Scientist: The target is a bacterial DUF1844 domain-containing protein.

Target sequence: MADQDSNLPQKAPSVYDHIAMMIQQMAHVCWAKLGLQPDTITGKLEQNLEEAKVAIDVVASLVRVLEPQLDEEDRRQLQGMLRDLRLNFVQKSTEASS

Starting binder: MERRVRRFVRRRYAFFFLRLYRRLVRLYAENGGDPGVTEFLYSLLDSFESALKEAEENGLDEEEVAEKFFFLDRVFFKIYYRFFIRPP

All the structures and binding effects here are computed predictions, not laboratory measurements.

The first round is L24→E/E30→L/F77→Y. On the binder's first helix, L24 grazes target M21 and E30 grazes target P9 and Q10, while F77, on its third, rests against target Q25. Better binder, worse, or equivalent?

Colleague: A far worse binder, as predicted, with no dependable placement on the target. A charge beside methionine or an extra hydroxyl in the interface could be costly, but the mutations can't be separated. The starting sequence remains the working design.

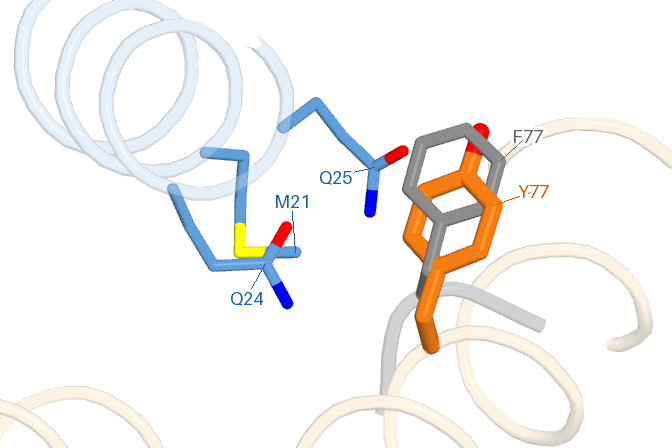
F77→Y near target M21, Q24 and Q25, with the variant overlaid on the earlier pose, the old side chain gray, the new one orange and target residues blue. The close-ups each come from a single predicted structure, whose polar contacts are dashed; only those that persist from model to model count as bonds in the text.

Scientist: Next is F17→Y/N31→V, in the first helix. F17 nestles against target Q24, L78 and M81, and N31 hydrogen-bonds to target K11's backbone. Would that help or hurt?

Colleague: It's predicted to hurt badly, leaving the binding position uncertain. Tyrosine brings a hydroxyl to a largely greasy site, and valine can't make a side-chain hydrogen bond. Either could matter.

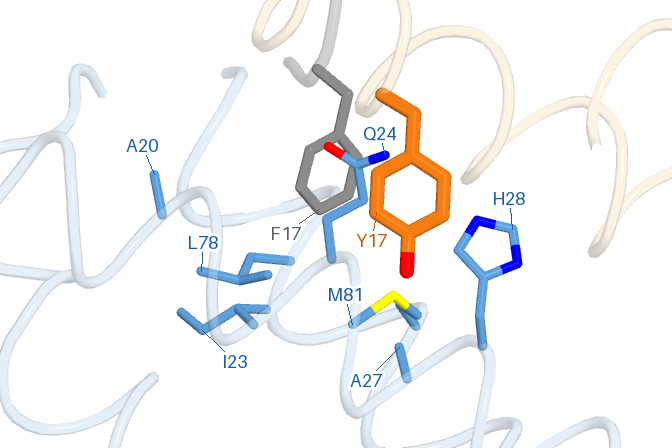
F17→Y among target A20, I23, Q24, L78 and M81.

Scientist: In the same helix, F8 lies against target W31 and L27 against target P13. Is F8→L/L27→I an upgrade?

Colleague: Yes, a predicted upgrade, and the new working design. L8 makes no lasting contact, but I27 covers both A12 and P13 of the target. Binder L24 also reaches P13, and binder F77 adds target Q24 and H28. A snugger fit along the target's loop may explain it, though either mutation could be responsible.

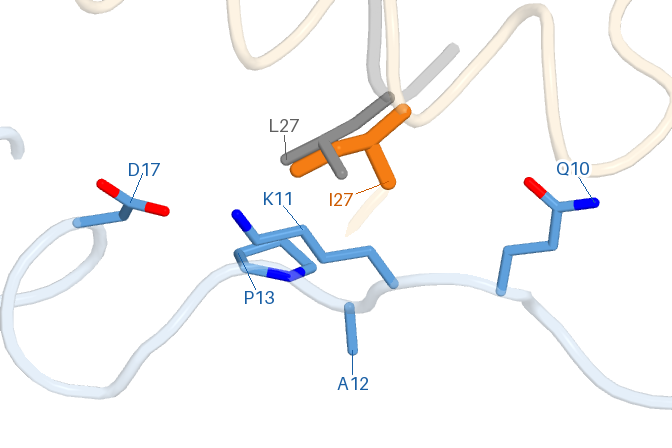
L27→I beside target K11, A12 and P13.

Scientist: Now I27→V/F70→Y. I27 has that loop contact, and F70, in the third helix, leans on target Q37. Is this predicted to be the better binder?

Colleague: No, predicted far worse, and no convincing complex forms. Valine may be too short to cover the loop, or tyrosine's hydroxyl may fit poorly.

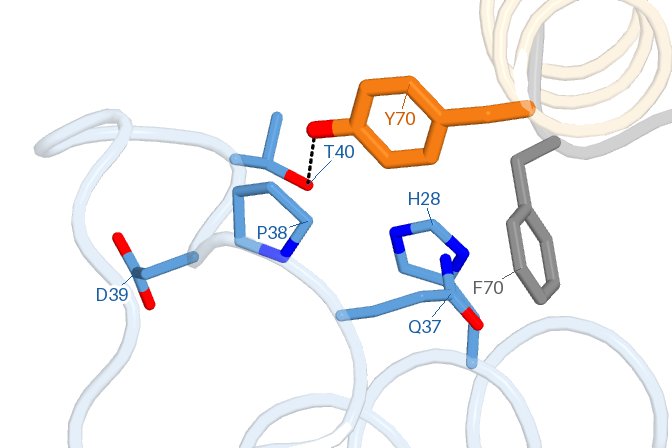
F70→Y near target H28, Q37 and T40.

Scientist: Evaluate Y13→N/F17→M. In the first helix, Y13 lies against target Q77 and M81, and F17 against target Q24, L78 and M81.

Colleague: A much worse binder in the prediction, with no trustworthy pose. Removing both rings probably strips away much of the surface covering target M81.

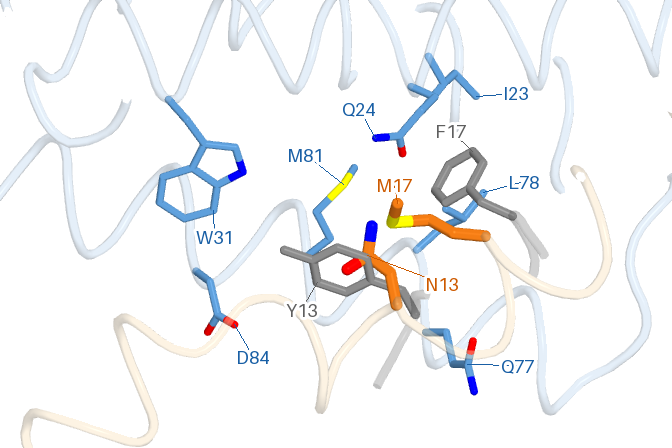
Y13→N/F17→M near target Q24, Q77, L78 and M81.

Scientist: Would F17→M/E63→A/F70→E help or hurt? F17 sits as before. In the third helix, E63 has no regular partner and F70 touches target Q37.

Colleague: Hurt, by a large predicted margin. E70 hydrogen-bonds to target Q37, but M17 keeps only target Q24, losing L78 and M81. Binder Y13 shifts toward target L78, and binder F16 loses target A20. I suspect flexible methionine fills the site less well than a flat ring.

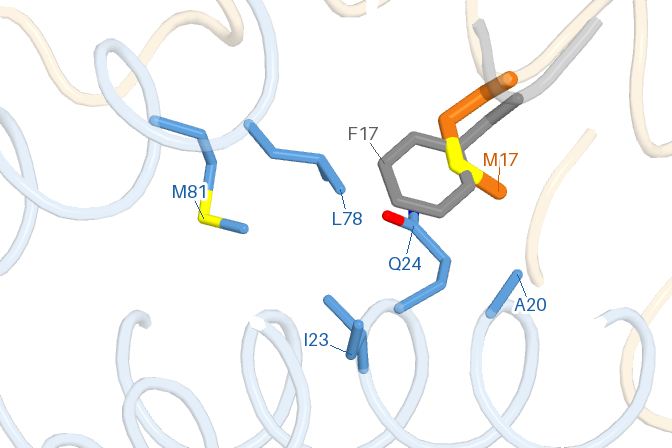
F17→M among target Q24, L78 and M81.

Scientist: Take R7→N/L8→K/Y80→W. R7 and L8 don't hold on to the target. Y80, in the third helix, hydrogen-bonds to target H18 and rests on H18 and M21. An upgrade?

Colleague: No, a steep predicted downgrade, without a reliable pose. Tryptophan is bulkier and lacks tyrosine's hydroxyl, making it the natural suspect, though the other mutations may contribute.

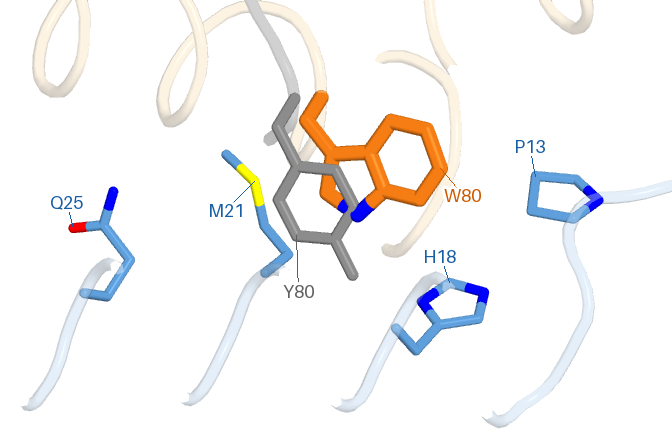
Y80→W near target H18, M21 and Q25.

Scientist: Then E2→M/Y80→A. E2, near the binder's tip, just brushes target Q91, and Y80 meets target H18 and M21. Is this the better binder?

Colleague: No, predicted far worse, and again its placement is unresolved. Alanine gives up both ring and hydroxyl. With larger and smaller replacements both faring badly, tyrosine seems well matched here, although neither mutation comes alone.

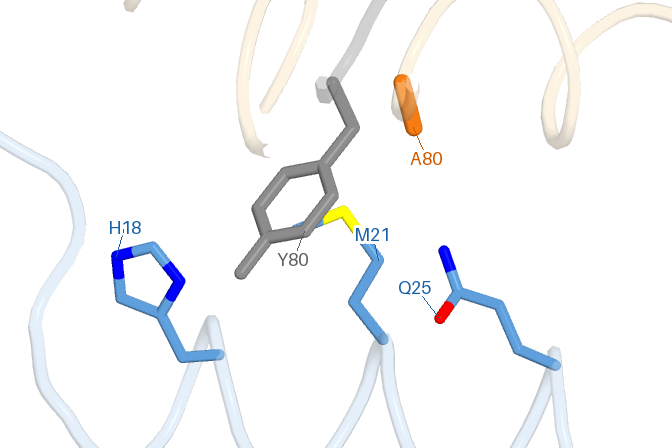
Y80→A near target H18, M21 and Q25.

Scientist: Evaluate R4→Y/F16→V, in the first helix. R4 has no stable partner. F16 sits among target A20, L70, D74, Q77 and L78, with a backbone hydrogen bond to Q77.

Colleague: A far worse predicted binder that finds no clear position. Valine probably leaves that pocket underfilled, and it also favors helices less.

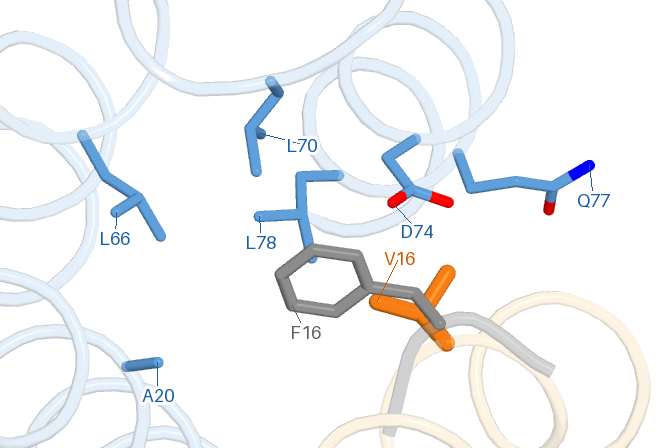
F16→V among target A20, L70, D74, Q77 and L78.

Scientist: Would M1→N/Y21→Q/N31→I help or hurt? Terminal M1 contacts target Q91. Y21, in the first helix, lies on target M21 and hydrogen-bonds to target Q24. N31 now only skims target Q10 and K11.

Colleague: It's expected to hurt greatly. The binder shifts: N1 grazes target K92, I31 settles against target K11, and Q21 hardly reaches target Q24. Binder L20 and L24 lose target D17 and M21, respectively. Losing the ring over that methionine plausibly loosens the helix.

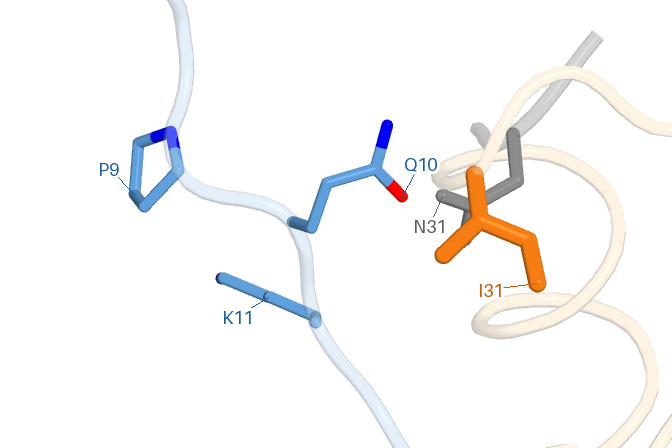
N31→I beside target P9, Q10 and K11.

Scientist: Is F17→V/F77→L an upgrade? F17 contacts target Q24, L78 and M81, while F77 spans target Q24, Q25 and H28.

Colleague: No, a large predicted downgrade. V17 retains only target Q24, which L77 lets go of, and binder Y21 loses its hydrogen bond to that glutamine. The smaller side chains seem unable to span what the rings cover.

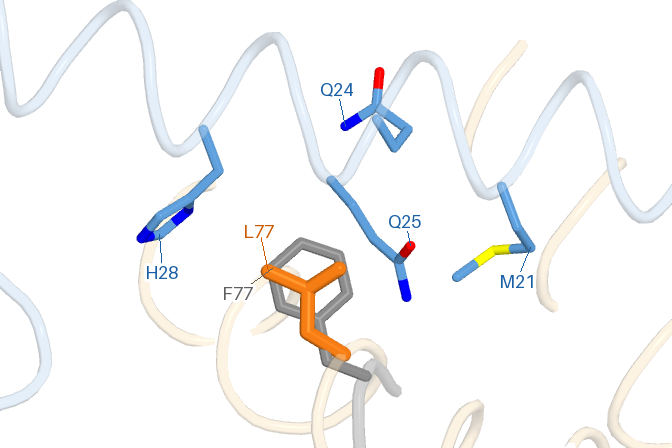
F77→L near target Q24, Q25 and H28.

Scientist: E2→R/L8→F restores the original phenylalanine. E2 brushes target Q91, and L8 has no consistent contact. Is it predicted to bind better?

Colleague: No, predicted worse. R2 finds no partner, while F8 lies against target H28 and W31. The contacts don't explain the decline, but they show that added contact needn't mean improvement.

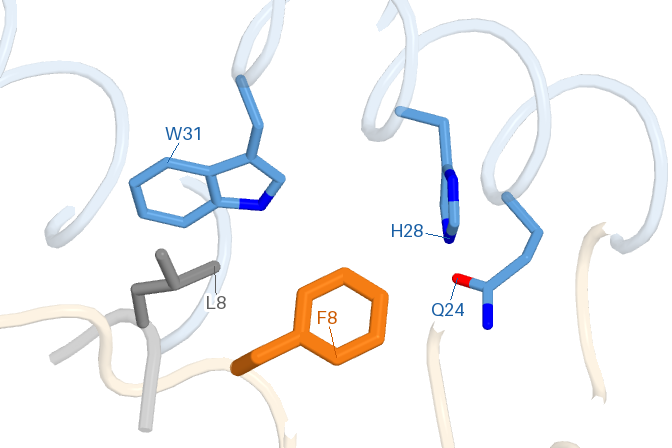
L8→F near target H28 and W31, with the old binder overlaid on the new pose.

Scientist: Evaluate R6→V/V9→A/R19→K, all in the first helix. R6 grazes target L36, V9 has no firm contact, and R19 forms a salt bridge with target D74.

Colleague: A better binder by prediction, so it becomes the working design. V6 meets target L87 and makes a backbone hydrogen bond to target N88. A9 brushes target D84, and K19 preserves the salt bridge, though binder F17 loses target M81. Smaller side chains may let this end of the helix sit closer, but no single mutation earns the credit.

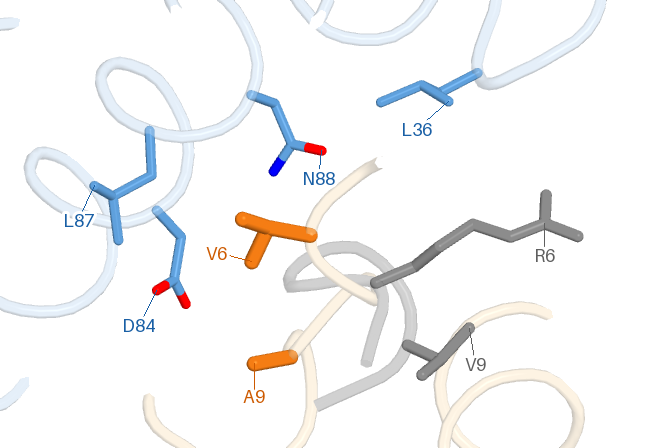
R6→V/V9→A near target L36, D84, L87 and N88.

Scientist: In the third helix, F70 now touches target H28, W31 and Q37, and D73 hydrogen-bonds to target Q24 and H28. Would F70→E/D73→N help or hurt?

Colleague: It's predicted to help, and both mutations join the working design. E70 hydrogen-bonds to target H28, while N73 keeps the bond to target Q24 and rests against H28. Binder R10 and Y13 gain hydrogen bonds to target H28 and W31, respectively, and F17 regains target M81. This patch seems to suit polar partners. The earlier decline with F70→E may therefore have come from its companions, particularly F17→M.

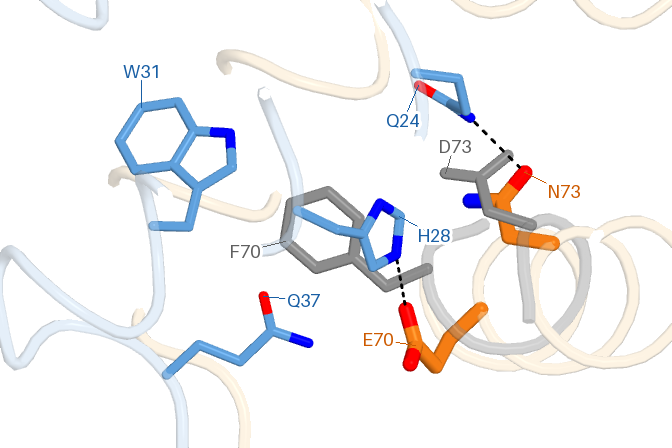
F70→E/D73→N near target Q24, H28, W31 and Q37.

Scientist: Is Y13→N/R74→Q an upgrade? Y13 has that bond to target W31 and lies against target Q77 and M81. R74, in the third helix, has no persistent partner.

Colleague: No, a predicted downgrade. Q74 skims target H28 and T40. N13 still touches target Q77 and M81 but loses the W31 bond, probably because it is too short.

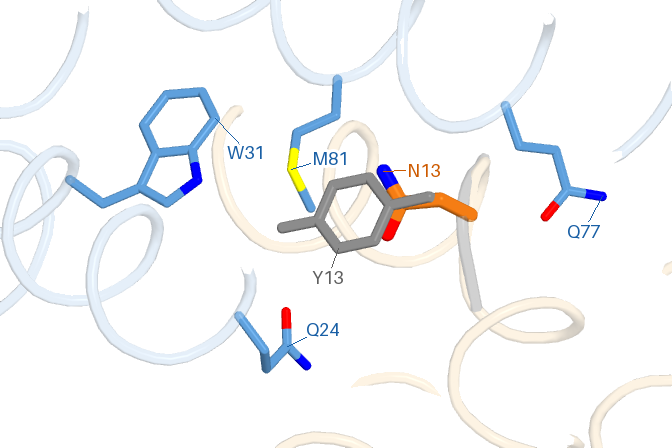
Y13→N near target W31, Q77 and M81.

Scientist: Consider R10→M/F17→M. R10, in the first helix, hydrogen-bonds to target H28 and Q37, and F17 covers target Q24, L78 and M81. Is this the better binder?

Colleague: No, predicted far worse. M10 loses those bonds, and M17 again holds only target Q24. Binder Y13 abandons target W31 for Q24 and L78, perhaps drawn into the space the ring vacates.

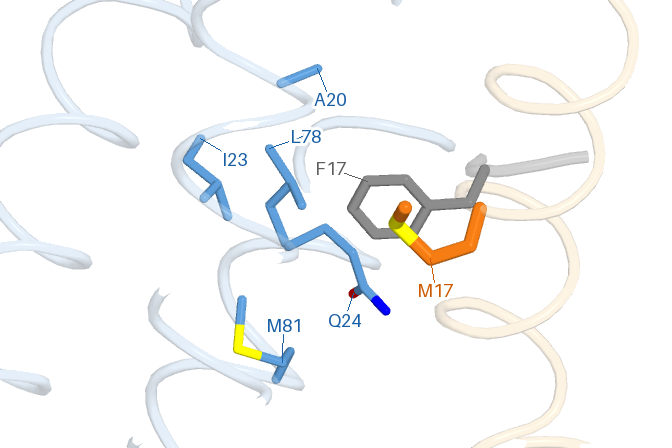
F17→M near target I23, Q24, L78 and M81.

Scientist: Evaluate F15→N/F17→M. F15, also in the first helix, just reaches target Q77, and F17 has the same partners as before.

Colleague: A far worse predicted binder. N15 still grazes target Q77, but M17 loses target L78 and M81, and binder Y13 and N73 lose their bonds to target W31 and Q24, respectively. The recurring pattern points toward F17→M, although it never appears alone.

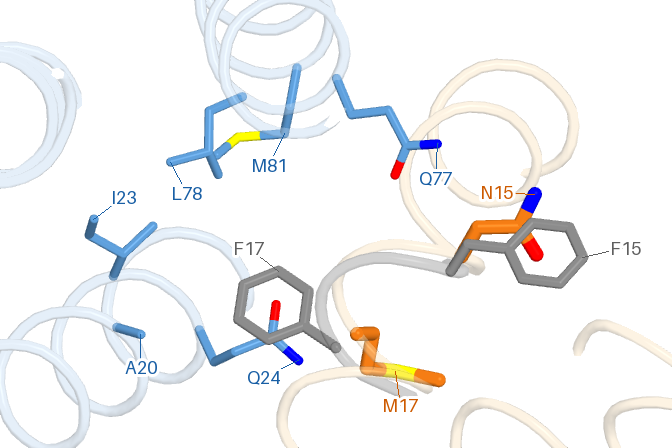
F15→N/F17→M near target Q24, Q77, L78 and M81.

Scientist: Would R12→S/Y13→N/N31→A help or hurt? In the first helix, R12 forms a salt bridge with target D84, Y13 contacts target W31, Q77 and M81, and N31 hydrogen-bonds with target Q10 and K11.

Colleague: Hurt, according to the prediction. S12 hydrogen-bonds to target D84 and the backbone of target M81, but offers no charge. N13 keeps only M81, and A31 merely brushes target K11. The shorter side chains probably weaken the hold at several points.

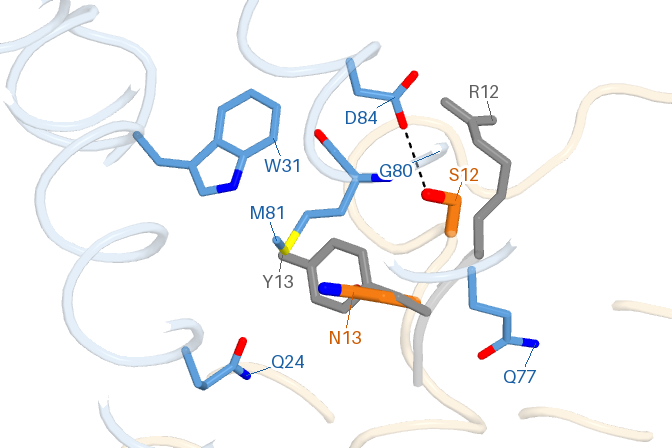
R12→S/Y13→N near target W31, Q77, M81 and D84.

Scientist: Which design comes out best overall?

Colleague: The one carrying R6→V/F8→L/V9→A/R19→K/L27→I/F70→E/D73→N. It is predicted to bind far better than the start, with a confidently modelled interface.

Final binder: MERRVVRLARRRYAFFFLKLYRRLVRIYAENGGDPGVTEFLYSLLDSFESALKEAEENGLDEEEVAEKFEFLNRVFFKIYYRFFIRPP

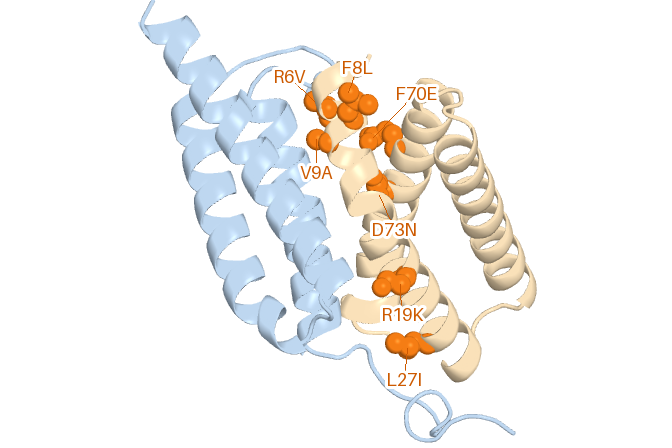
The whole final complex, with the target pale blue, the binder pale orange and side chains that differ from the start as orange spheres.

Scientist: So what does this target want from a binder?

Colleague: The predictions favor an aromatic core. Binder F16 and F17 fill the surface around target L70, L78 and M81, with Y13 bridging to target W31. Binder Y21, F77 and Y80 gather around target M21, the tyrosines also hydrogen-bonding to target Q24 and H18, respectively.

Around that core, they favor nonpolar binder residues: L20 against target A20 and M21, L24, I27 and F84 by target P13, and small V6 and A9, which end up beside target W31. Positive R12, K19 and R23 pair with target D84, D74 and D17, in that order. Polar binder R10, E70 and N73 suit the patch around target Q24, H28 and Q37, while binder N31 bonds to the backbone of the target's loop.

They disfavor shrinking the core rings, especially F17, and even swapping in tyrosine at 17 or 77, or tryptophan at 80. Since the mutations all come in groups, those preferences are inferences, best supported where the same pattern recurs.